The target is a type II toxin-antitoxin system death-on-curing family toxin from Nocardia cyriacigeorgica.

Target sequence: MINSVVLGGSAEIRDAGLLAAAATRPDAVLAGQDAYPTIEEKAAAVLHSVVRTRPFVRGNKATGWIACRMMLRCQKKRPSLSTAEAYDLIDELVTVDMSVAELVAAMKITDG

Starting minibinder: MTKEDAREILEEVRKEYEAEGKEPNDVELLFRFADLLADRYPSPGNPFALLIQMAEAVPDLFDAIYDDFFDDDDFDDD

This is the structural model for those sequences.
Amino acid sequence: MINSVVLGGSAEIRDAGLLAAAATRPDAVLAGQDAYPTIEEKAAAVLHSVVRTRPFVRGNKATGWIACRMMLRCQKKRPSLSTAEAYDLIDELVTVDMSVAELVAAMKITDG
Amino acid sequence: MTKEDAREILEEVRKEYEAEGKEPNDVELLFRFADLLADRYPSPGNPFALLIQMAEAVPDLFDAIYDDFFDDDDFDDD
């Protein structure tokens, strides 16, 4: 595990607790209900956590986006954004108090 | 999934672009690679395990996008 996350510096873990929190956030239960019932919300919750809590030494934006895409692919979904639009969205996520629901809407998720 | 499996998928992605006559940048390449990898080796509820395996298989490509696509200044000296 440790050797796998420090190769090349690109996936170095700054805080393993924050990474674990990001990985488990999709399964959060609030008042007996799934906080993020859809795959779209689960993927967005992971992206939101990684970008805002920064569990990696660097590359939190890229890593968060890729993790989000990978989750969506499990149900054959994808964000319908150009790379430039993705960049702008994630930059906004860093600077503005953006909810998971707002993030889902902005990703323009589609089947395919 | 082995590192060799992951590298074969990356080669498939490169060949897709070559067949289309396209020259993708590293970000485009990585996003398509990640999508295809997740299609072949789905890991529902645990994207970080697959992502770490991807990064271990192709560390140079993974490193390239951090400087070109996302400016993550908080943790870089430069």
């Amino acid at each position: 595990m440790i050797n796998s996350v420090v190769l090349g510096g690109s996936a170095e873990i700054r805080d393993a607790g924050l990474l674990a929190a990001a990985a488990t956030r999709p399964d959060a239960v609030l008042a007996g209900q799934d906080a993020y019932p859809t795959i779209e919300e689960k993927a967005a919750a992971v992206l939101h956590s990684v970008v805002r809590t920064r569990p990696f030494v660097r590359g939190n934006k890229a890593t968060g986006w890729i993790a989000c895409r990978m989750m969506l692919r499990c149900q054959k979904k994808r964000p319908s954004l150009s790379t430039a639009e993705a960049y702008d969205l994630i930059d906004e996520l860093v600077t503005v108090d953006m909810s998971v629901a707002e993030l889902v809407a902005a990703m323009k998720i589609t089947d395919g | 999934m082995t590192k060799e499996d992951a590298r074969e998928i990356l080669e498939e992605v490169r060949k897709e672009y070559e067949a289309e006559g396209k020259e993708p940048n590293d970000v485009e390449l990585l996003f398509r690679f990640a999508d295809l990898l997740a299609d072949r080796y789905p890991s529902p509820g645990n994207p970080f395990a697959l992502l770490i395996q991807m990064a271990e298989a192709v560390p140079d490509l993974f490193d390239a996008i951090y400087d070109d696509f996302f400016d993550d200044d908080d943790f870089d000296d430069d």

Every structure and binding change we discuss is a computer prediction, with nothing measured in the lab.

## Step 1: Pro47 and Phe62

We begin by changing the binder's proline 47 to isoleucine and phenylalanine 62 to glutamine. Pro47, in helix 3, rests on target Ala67 and Met71; Phe62, in helix 4, grazes target Ile66. This variant should bind far less tightly than the running best, our starting design. The binder shifts, Ile47 keeps only Met71, and Gln62 finds no steady partner. Losing a rigid proline or an aromatic ring may unsettle the helices.

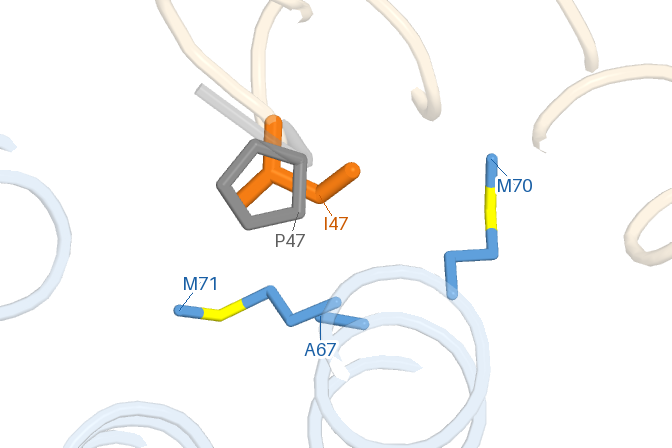
Proline 47 to isoleucine near target Ala67, Met70 and Met71, with the old side chain gray, the new orange and target residues blue. Dashes in these pictures mark polar contacts in a single prediction; some don't hold up in repeat predictions, and the text doesn't count them.

## Step 2: Pro47 and Tyr66

Proline 47 to isoleucine now comes with tyrosine 66 to alanine. Tyr66, in helix 4, lies against target Arg58, Gly59 and Ala62 and hydrogen-bonds to Thr63. Predicted binding goes down. Ile47 retains proline's partners and adds target Met70, but Ala66 hardly reaches the surface, so the missing ring and hydroxyl plausibly contribute.

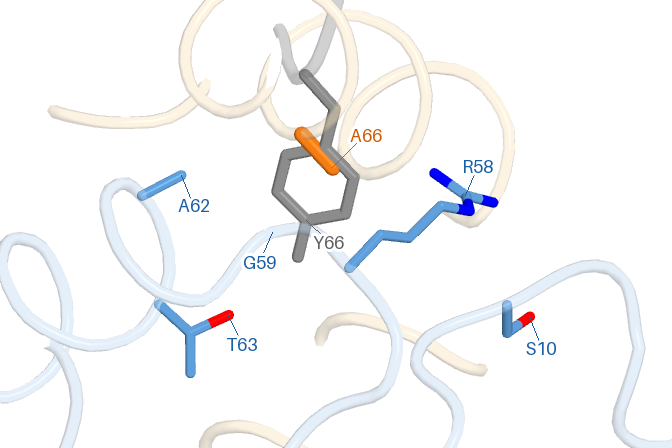
Tyrosine 66 to alanine, with target Ser10, Arg58, Gly59, Ala62 and Thr63.

## Step 3: Phe31 and Ala34

In helix 2, we take phenylalanine 31 to glutamine and alanine 34 to tyrosine. Phe31 sits against target Trp65, Ile66, Arg69 and Thr83, while Ala34 brushes Ile66 and Met70. For this binder, the pair is predicted to hinder binding greatly. Tyr34 presses on Ile66 and Met70, and Gln31 hydrogen-bonds to Trp65 but loses Ile66 and Thr83. A polar amide probably covers this patch poorly.

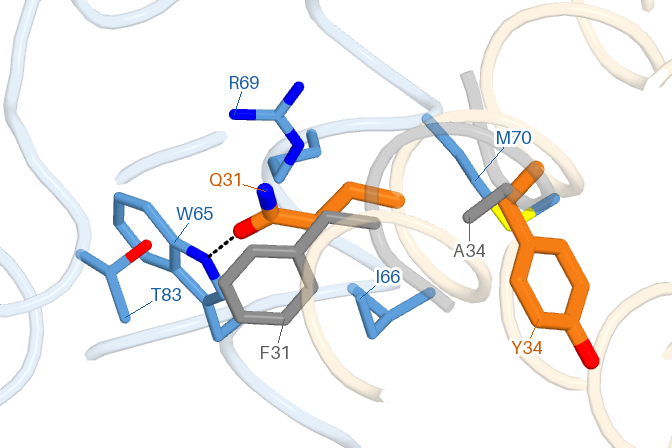
Phenylalanine 31 to glutamine and alanine 34 to tyrosine, with target Trp65, Ile66, Arg69, Met70 and Thr83.

## Step 4: Pro44 and Pro47

Next come proline 44 to glutamate, in a loop touching target Cys74, and proline 47 to alanine, beside target Ala67 and Met71. The computed verdict is an impaired binder. Glu44 makes no lasting contact, and Ala47 trades Ala67 for Met70. Prolines restrict the backbone, so replacing them may loosen the approach to helix 3.

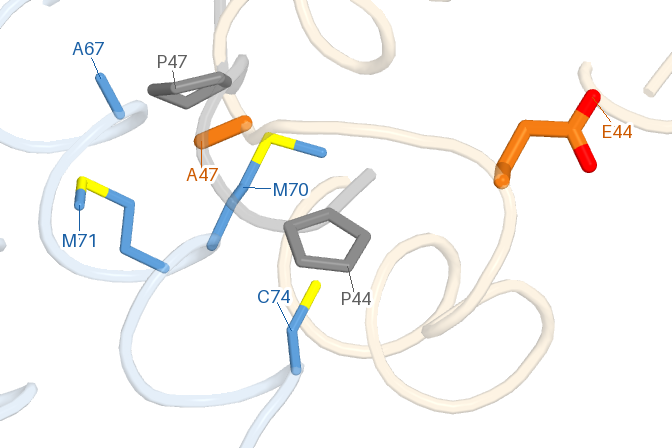
Proline 47 to alanine and proline 44 to glutamate, with target Ala67, Met70, Met71 and Cys74.

## Step 5: Asp35 and Leu51

Now we try aspartate 35 to asparagine and leucine 51 to phenylalanine. Asp35, in helix 2, forms a salt bridge with target Arg69; Leu51, in helix 3, nestles against target Thr63, Ile66 and Ala67. The variant should bind much more weakly than the running best. Neutral Asn35 loses the bridge, and Phe51 loses Ala67. Either the missing charge or the bulkier ring could be responsible.

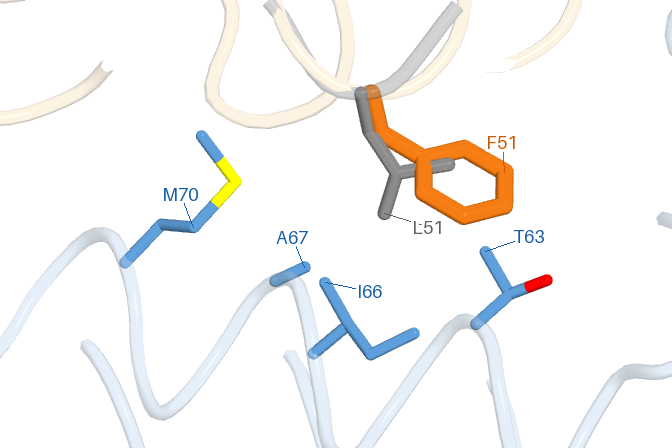
Leucine 51 to phenylalanine, with target Thr63, Ile66, Ala67 and Met70.

## Step 6: Ala38 and Met54

Here we have alanine 38 to isoleucine and methionine 54 to phenylalanine. Ala38, in helix 2, meets target Met70 and Arg73; Met54, in helix 3, skims Met70. Predicted binding falls sharply. Ile38 adds target Cys74 and Phe54 leans on Met70, but the binder's Phe48 loses target Val46 and Ala67. The extra bulk may prop the surfaces apart.

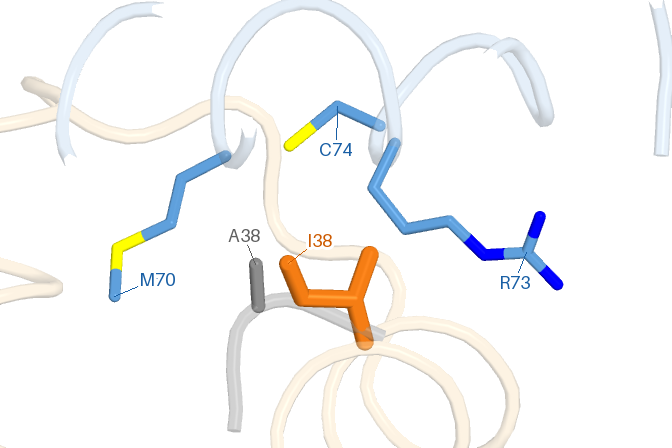
Alanine 38 to isoleucine, with target Met70, Arg73 and Cys74.

## Step 7: Pro42 and Asp67

We turn to proline 42 to glycine and aspartate 67 to asparagine. Pro42, in a loop, grazes target Cys74, and Asp67, in helix 4, grazes target Arg58. Together they are predicted to help binding, and both carry into a new running best. Gly42 still only brushes Cys74 and Asn67 has no steady partner, so the contacts don't explain the gain.

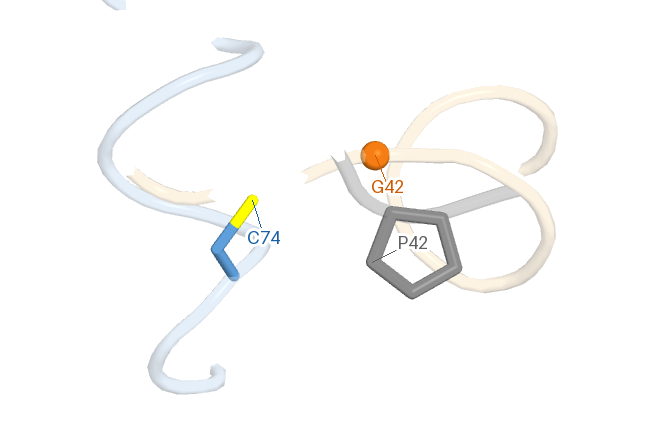
Proline 42 to glycine, with target Cys74.

## Step 8: Ala38 and Ala55

The mutations are alanine 38 to glutamine, against target Met70 and Arg73, and alanine 55 to leucine, in helix 3 just brushing target Ser10. The predicted verdict is a badly impaired binder. Leu55 reaches target Glu12, but Gln38 only skims Cys74, and the binder's Asp35 swaps its bridge from target Arg69 to Arg73. As with isoleucine, position 38 may lack room.

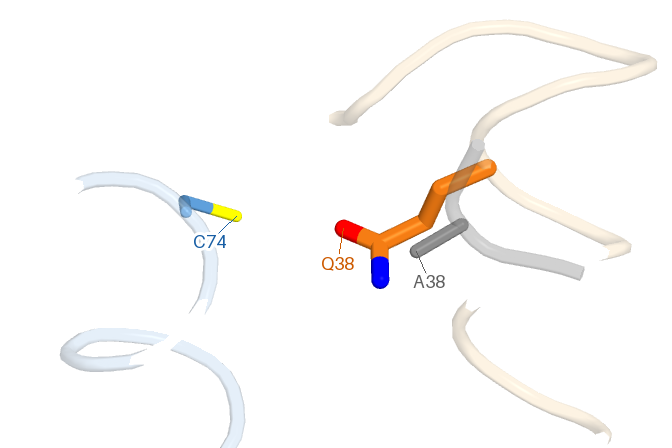
Alanine 38 to glutamine near target Cys74, with the old binder laid onto the new pose.

## Step 9: Asp39 and Glu56

Consider aspartate 39 to histidine with glutamate 56 to tyrosine. Asp39, in helix 2, bridges to target Arg73 and Lys76; Glu56, in helix 3, lightly touches target Ser10. This variant should bind far less tightly than the running best. Its placement is too uncertain for us to read contacts, though histidine cannot supply the negative charge those bridges need.

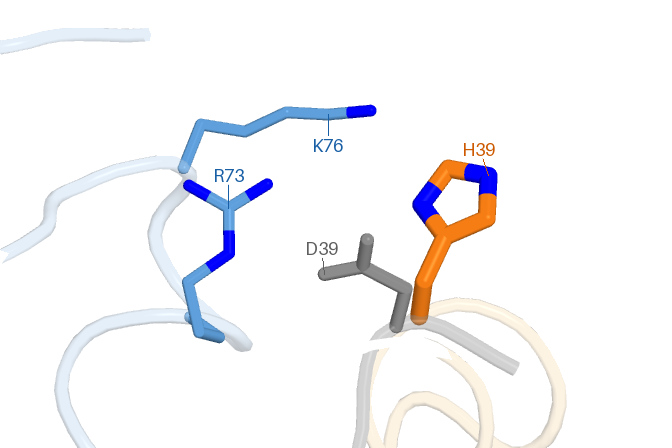
Aspartate 39 to histidine, with target Arg73 and Lys76.

## Step 10: Phe48 and Phe69

Now it's phenylalanine 48 to tyrosine and phenylalanine 69 to methionine. Phe48, in helix 3, fills a pocket of target Leu19, Ala22, Ala23, Val46, Val50, Phe56 and Ala67. Phe69, in a loop, rests on target Thr83 and Tyr87. Expected binding drops steeply. The binder moves, Tyr48 touches only Leu19, Ala20 and Ala23, and Met69 loses steady contact. A hydroxyl is probably costly to bury in such a nonpolar pocket.

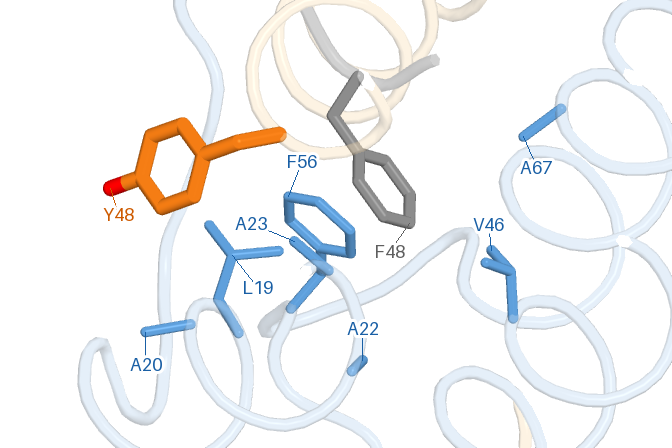
Phenylalanine 48 to tyrosine, with target Leu19, Ala20, Ala22, Ala23, Val46, Phe56 and Ala67.

## Step 11: Asp35 and Phe62

We pair aspartate 35 to tyrosine with phenylalanine 62 to isoleucine. Asp35 bridges to target Arg69 and leans on Arg73, while Phe62 now rests on target Ile66. The pair is predicted to hinder binding severely. No reliable placement emerges. Both positions have featured in earlier losses, so the acid, the ring or both may matter.

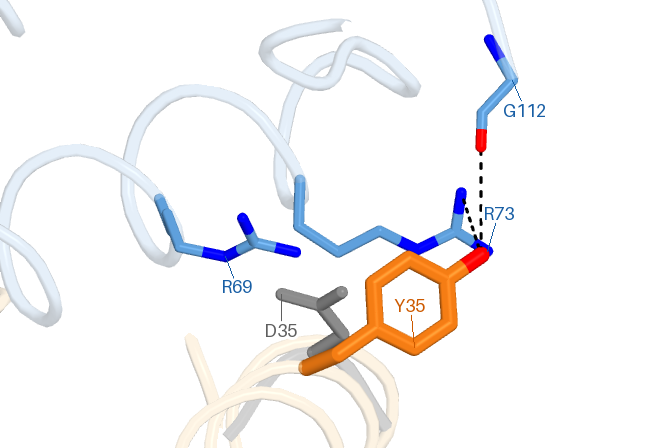
Aspartate 35 to tyrosine, with target Arg69, Arg73 and Gly112.

## Step 12: Gly45 and Phe75

These loop mutations are glycine 45 to arginine and phenylalanine 75 to tryptophan. Gly45 skims target Met71, and Phe75, in the tail, lies on target Arg14. The modelled verdict is a weaker binder. Arg45 gains a salt bridge to target Asp27, but Trp75 finds no stable seat. Perhaps the larger ring fits poorly, or the loop needs glycine's flexibility.

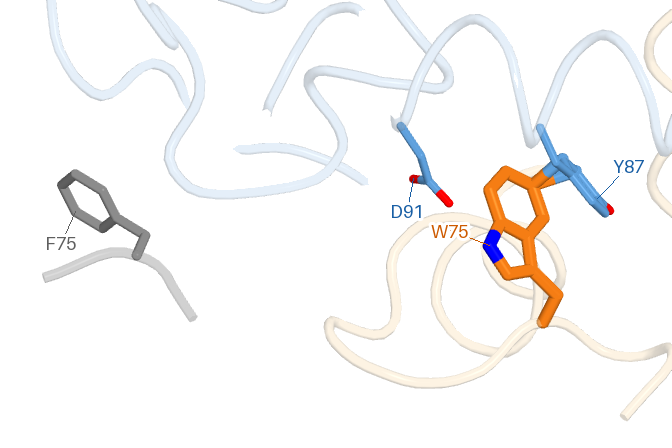
Phenylalanine 75 to tryptophan near target Tyr87 and Asp91, with the old binder laid onto the new pose.

## Step 13: Ala34 and Asn67

Next are alanine 34 to glutamate and asparagine 67 to glutamine. Ala34 now touches target Met70; Asn67 has no regular partner. The variant should bind much less tightly than the running best. Gln67 stays unengaged. Glu34 bridges to target Arg69, but the binder's Phe31, Ala38 and Asp39 lose target Ile66, Met70 and Arg73, respectively. Like tyrosine, glutamate may crowd this face of helix 2.

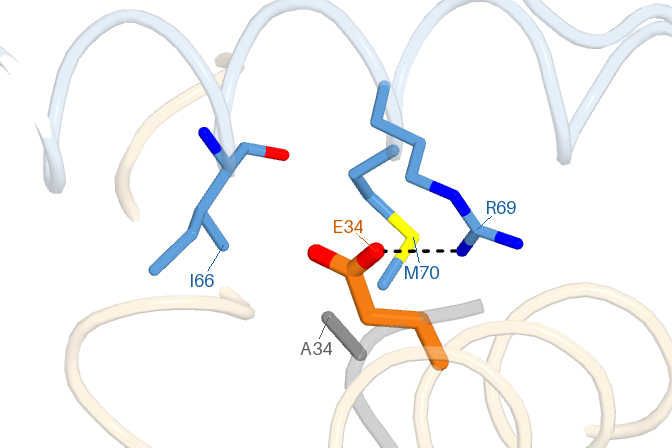
Alanine 34 to glutamate, with target Ile66, Arg69 and Met70.

## Step 14: Ser43 and Asp78

Now take serine 43 to lysine and aspartate 78 to asparagine. Ser43, in a loop, brushes target Cys74, and Asp78, at the tail's end, holds nothing steadily. Predicted binding goes up, and both mutations join the running best. The contacts are unchanged and offer no explanation, although making this acidic binder less negative might help.

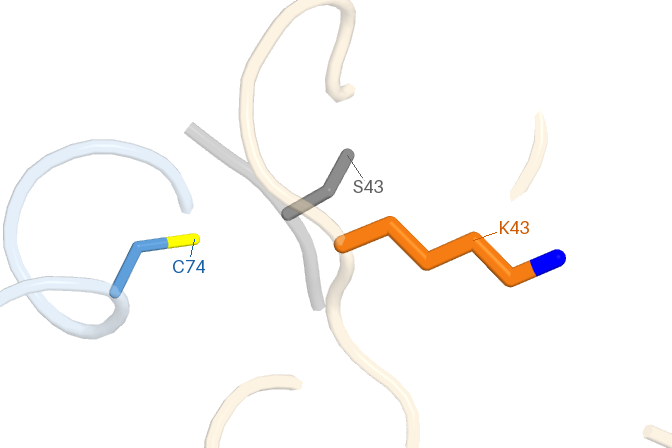
Serine 43 to lysine, with target Cys74.

## Step 15: Asp39 and Asp71

We lengthen two acids: aspartate 39 to glutamate and aspartate 71 to glutamate. Asp39 bridges to target Arg73 and Lys76, while Asp71, in the tail, has no steady partner. For this binder, the pair is expected to hinder binding greatly. Glu71 remains free, and Glu39 keeps Arg73 but loses Lys76. That suggests length matters here as well as charge.

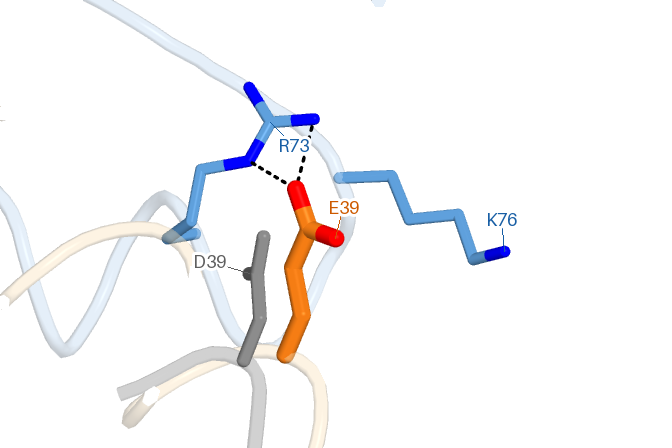
Aspartate 39 to glutamate, with target Arg73 and Lys76.

## Step 16: Ala55 and Phe75

Here the mutations are alanine 55 to serine and phenylalanine 75 to tyrosine. Ala55 currently has no stable contact, and Phe75 lies on target Arg14 and Arg54. The predicted verdict is an improved binder, so both are kept. Ser55 meets target Ser10 and Ala11, hydrogen-bonding to the Ala11 backbone. Tyr75 settles against target Val51, Arg54, Lys61 and Val94 and bonds to the Val51 backbone. Each new hydroxyl may secure a contact that leucine 55 or tryptophan 75 did not, though we can't divide the credit.

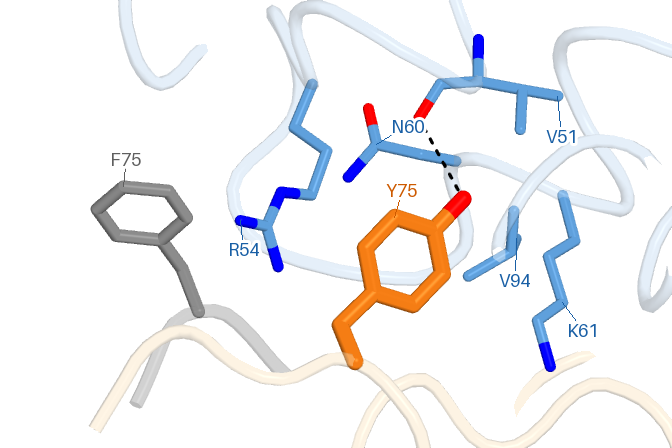
Phenylalanine 75 to tyrosine, with target Val51, Arg54, Asn60, Lys61 and Val94 and the old binder laid onto the new pose.

## What the predictions favor

The best design overall carries Gly42, Lys43, Ser55, Asn67, Tyr75 and Asn78. It is predicted to bind far better than the start, with a confidently modelled interface.

Final sequence: MTKEDAREILEEVRKEYEAEGKEPNDVELLFRFADLLADRYGKPGNPFALLIQMSEAVPDLFDAIYNDFFDDDDYDDN

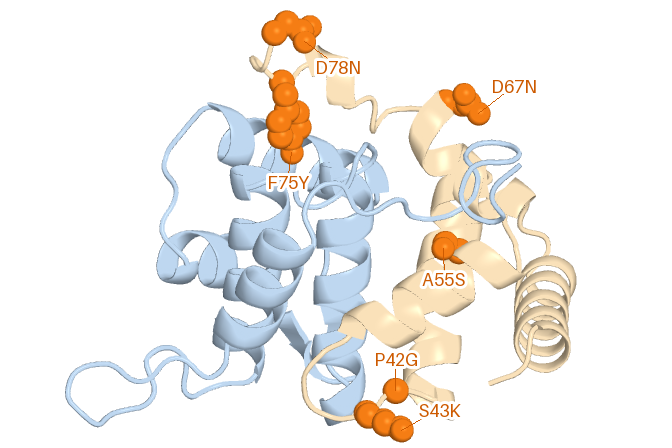
The final complex, with the target pale blue, the binder pale orange and side chains that differ from the start as orange spheres.

Because the mutations came in pairs, our lessons about single positions are inferences. The predictions favor a nonpolar center: binder Phe48 in the pocket around target Leu19, Val46 and Phe56, with binder Phe31, Pro47 and Leu51 along the target helix bearing Ile66, Ala67 and Met71. Beside it they favor short acids, binder Asp35 facing target Arg69 and Asp39 facing Arg73 and Lys76. Further out they favor aromatic rings at binder positions 62, 66 and 69, and hydroxyls at 55 and 75 that reach the backbone of target Ala11 and Val51.

They argue against polar groups at binder positions 31 and 48, anything larger than alanine at 34 and 38, and neutralizing or lengthening those acids. Above all, they disfavor adding a contact at the cost of the packing around it.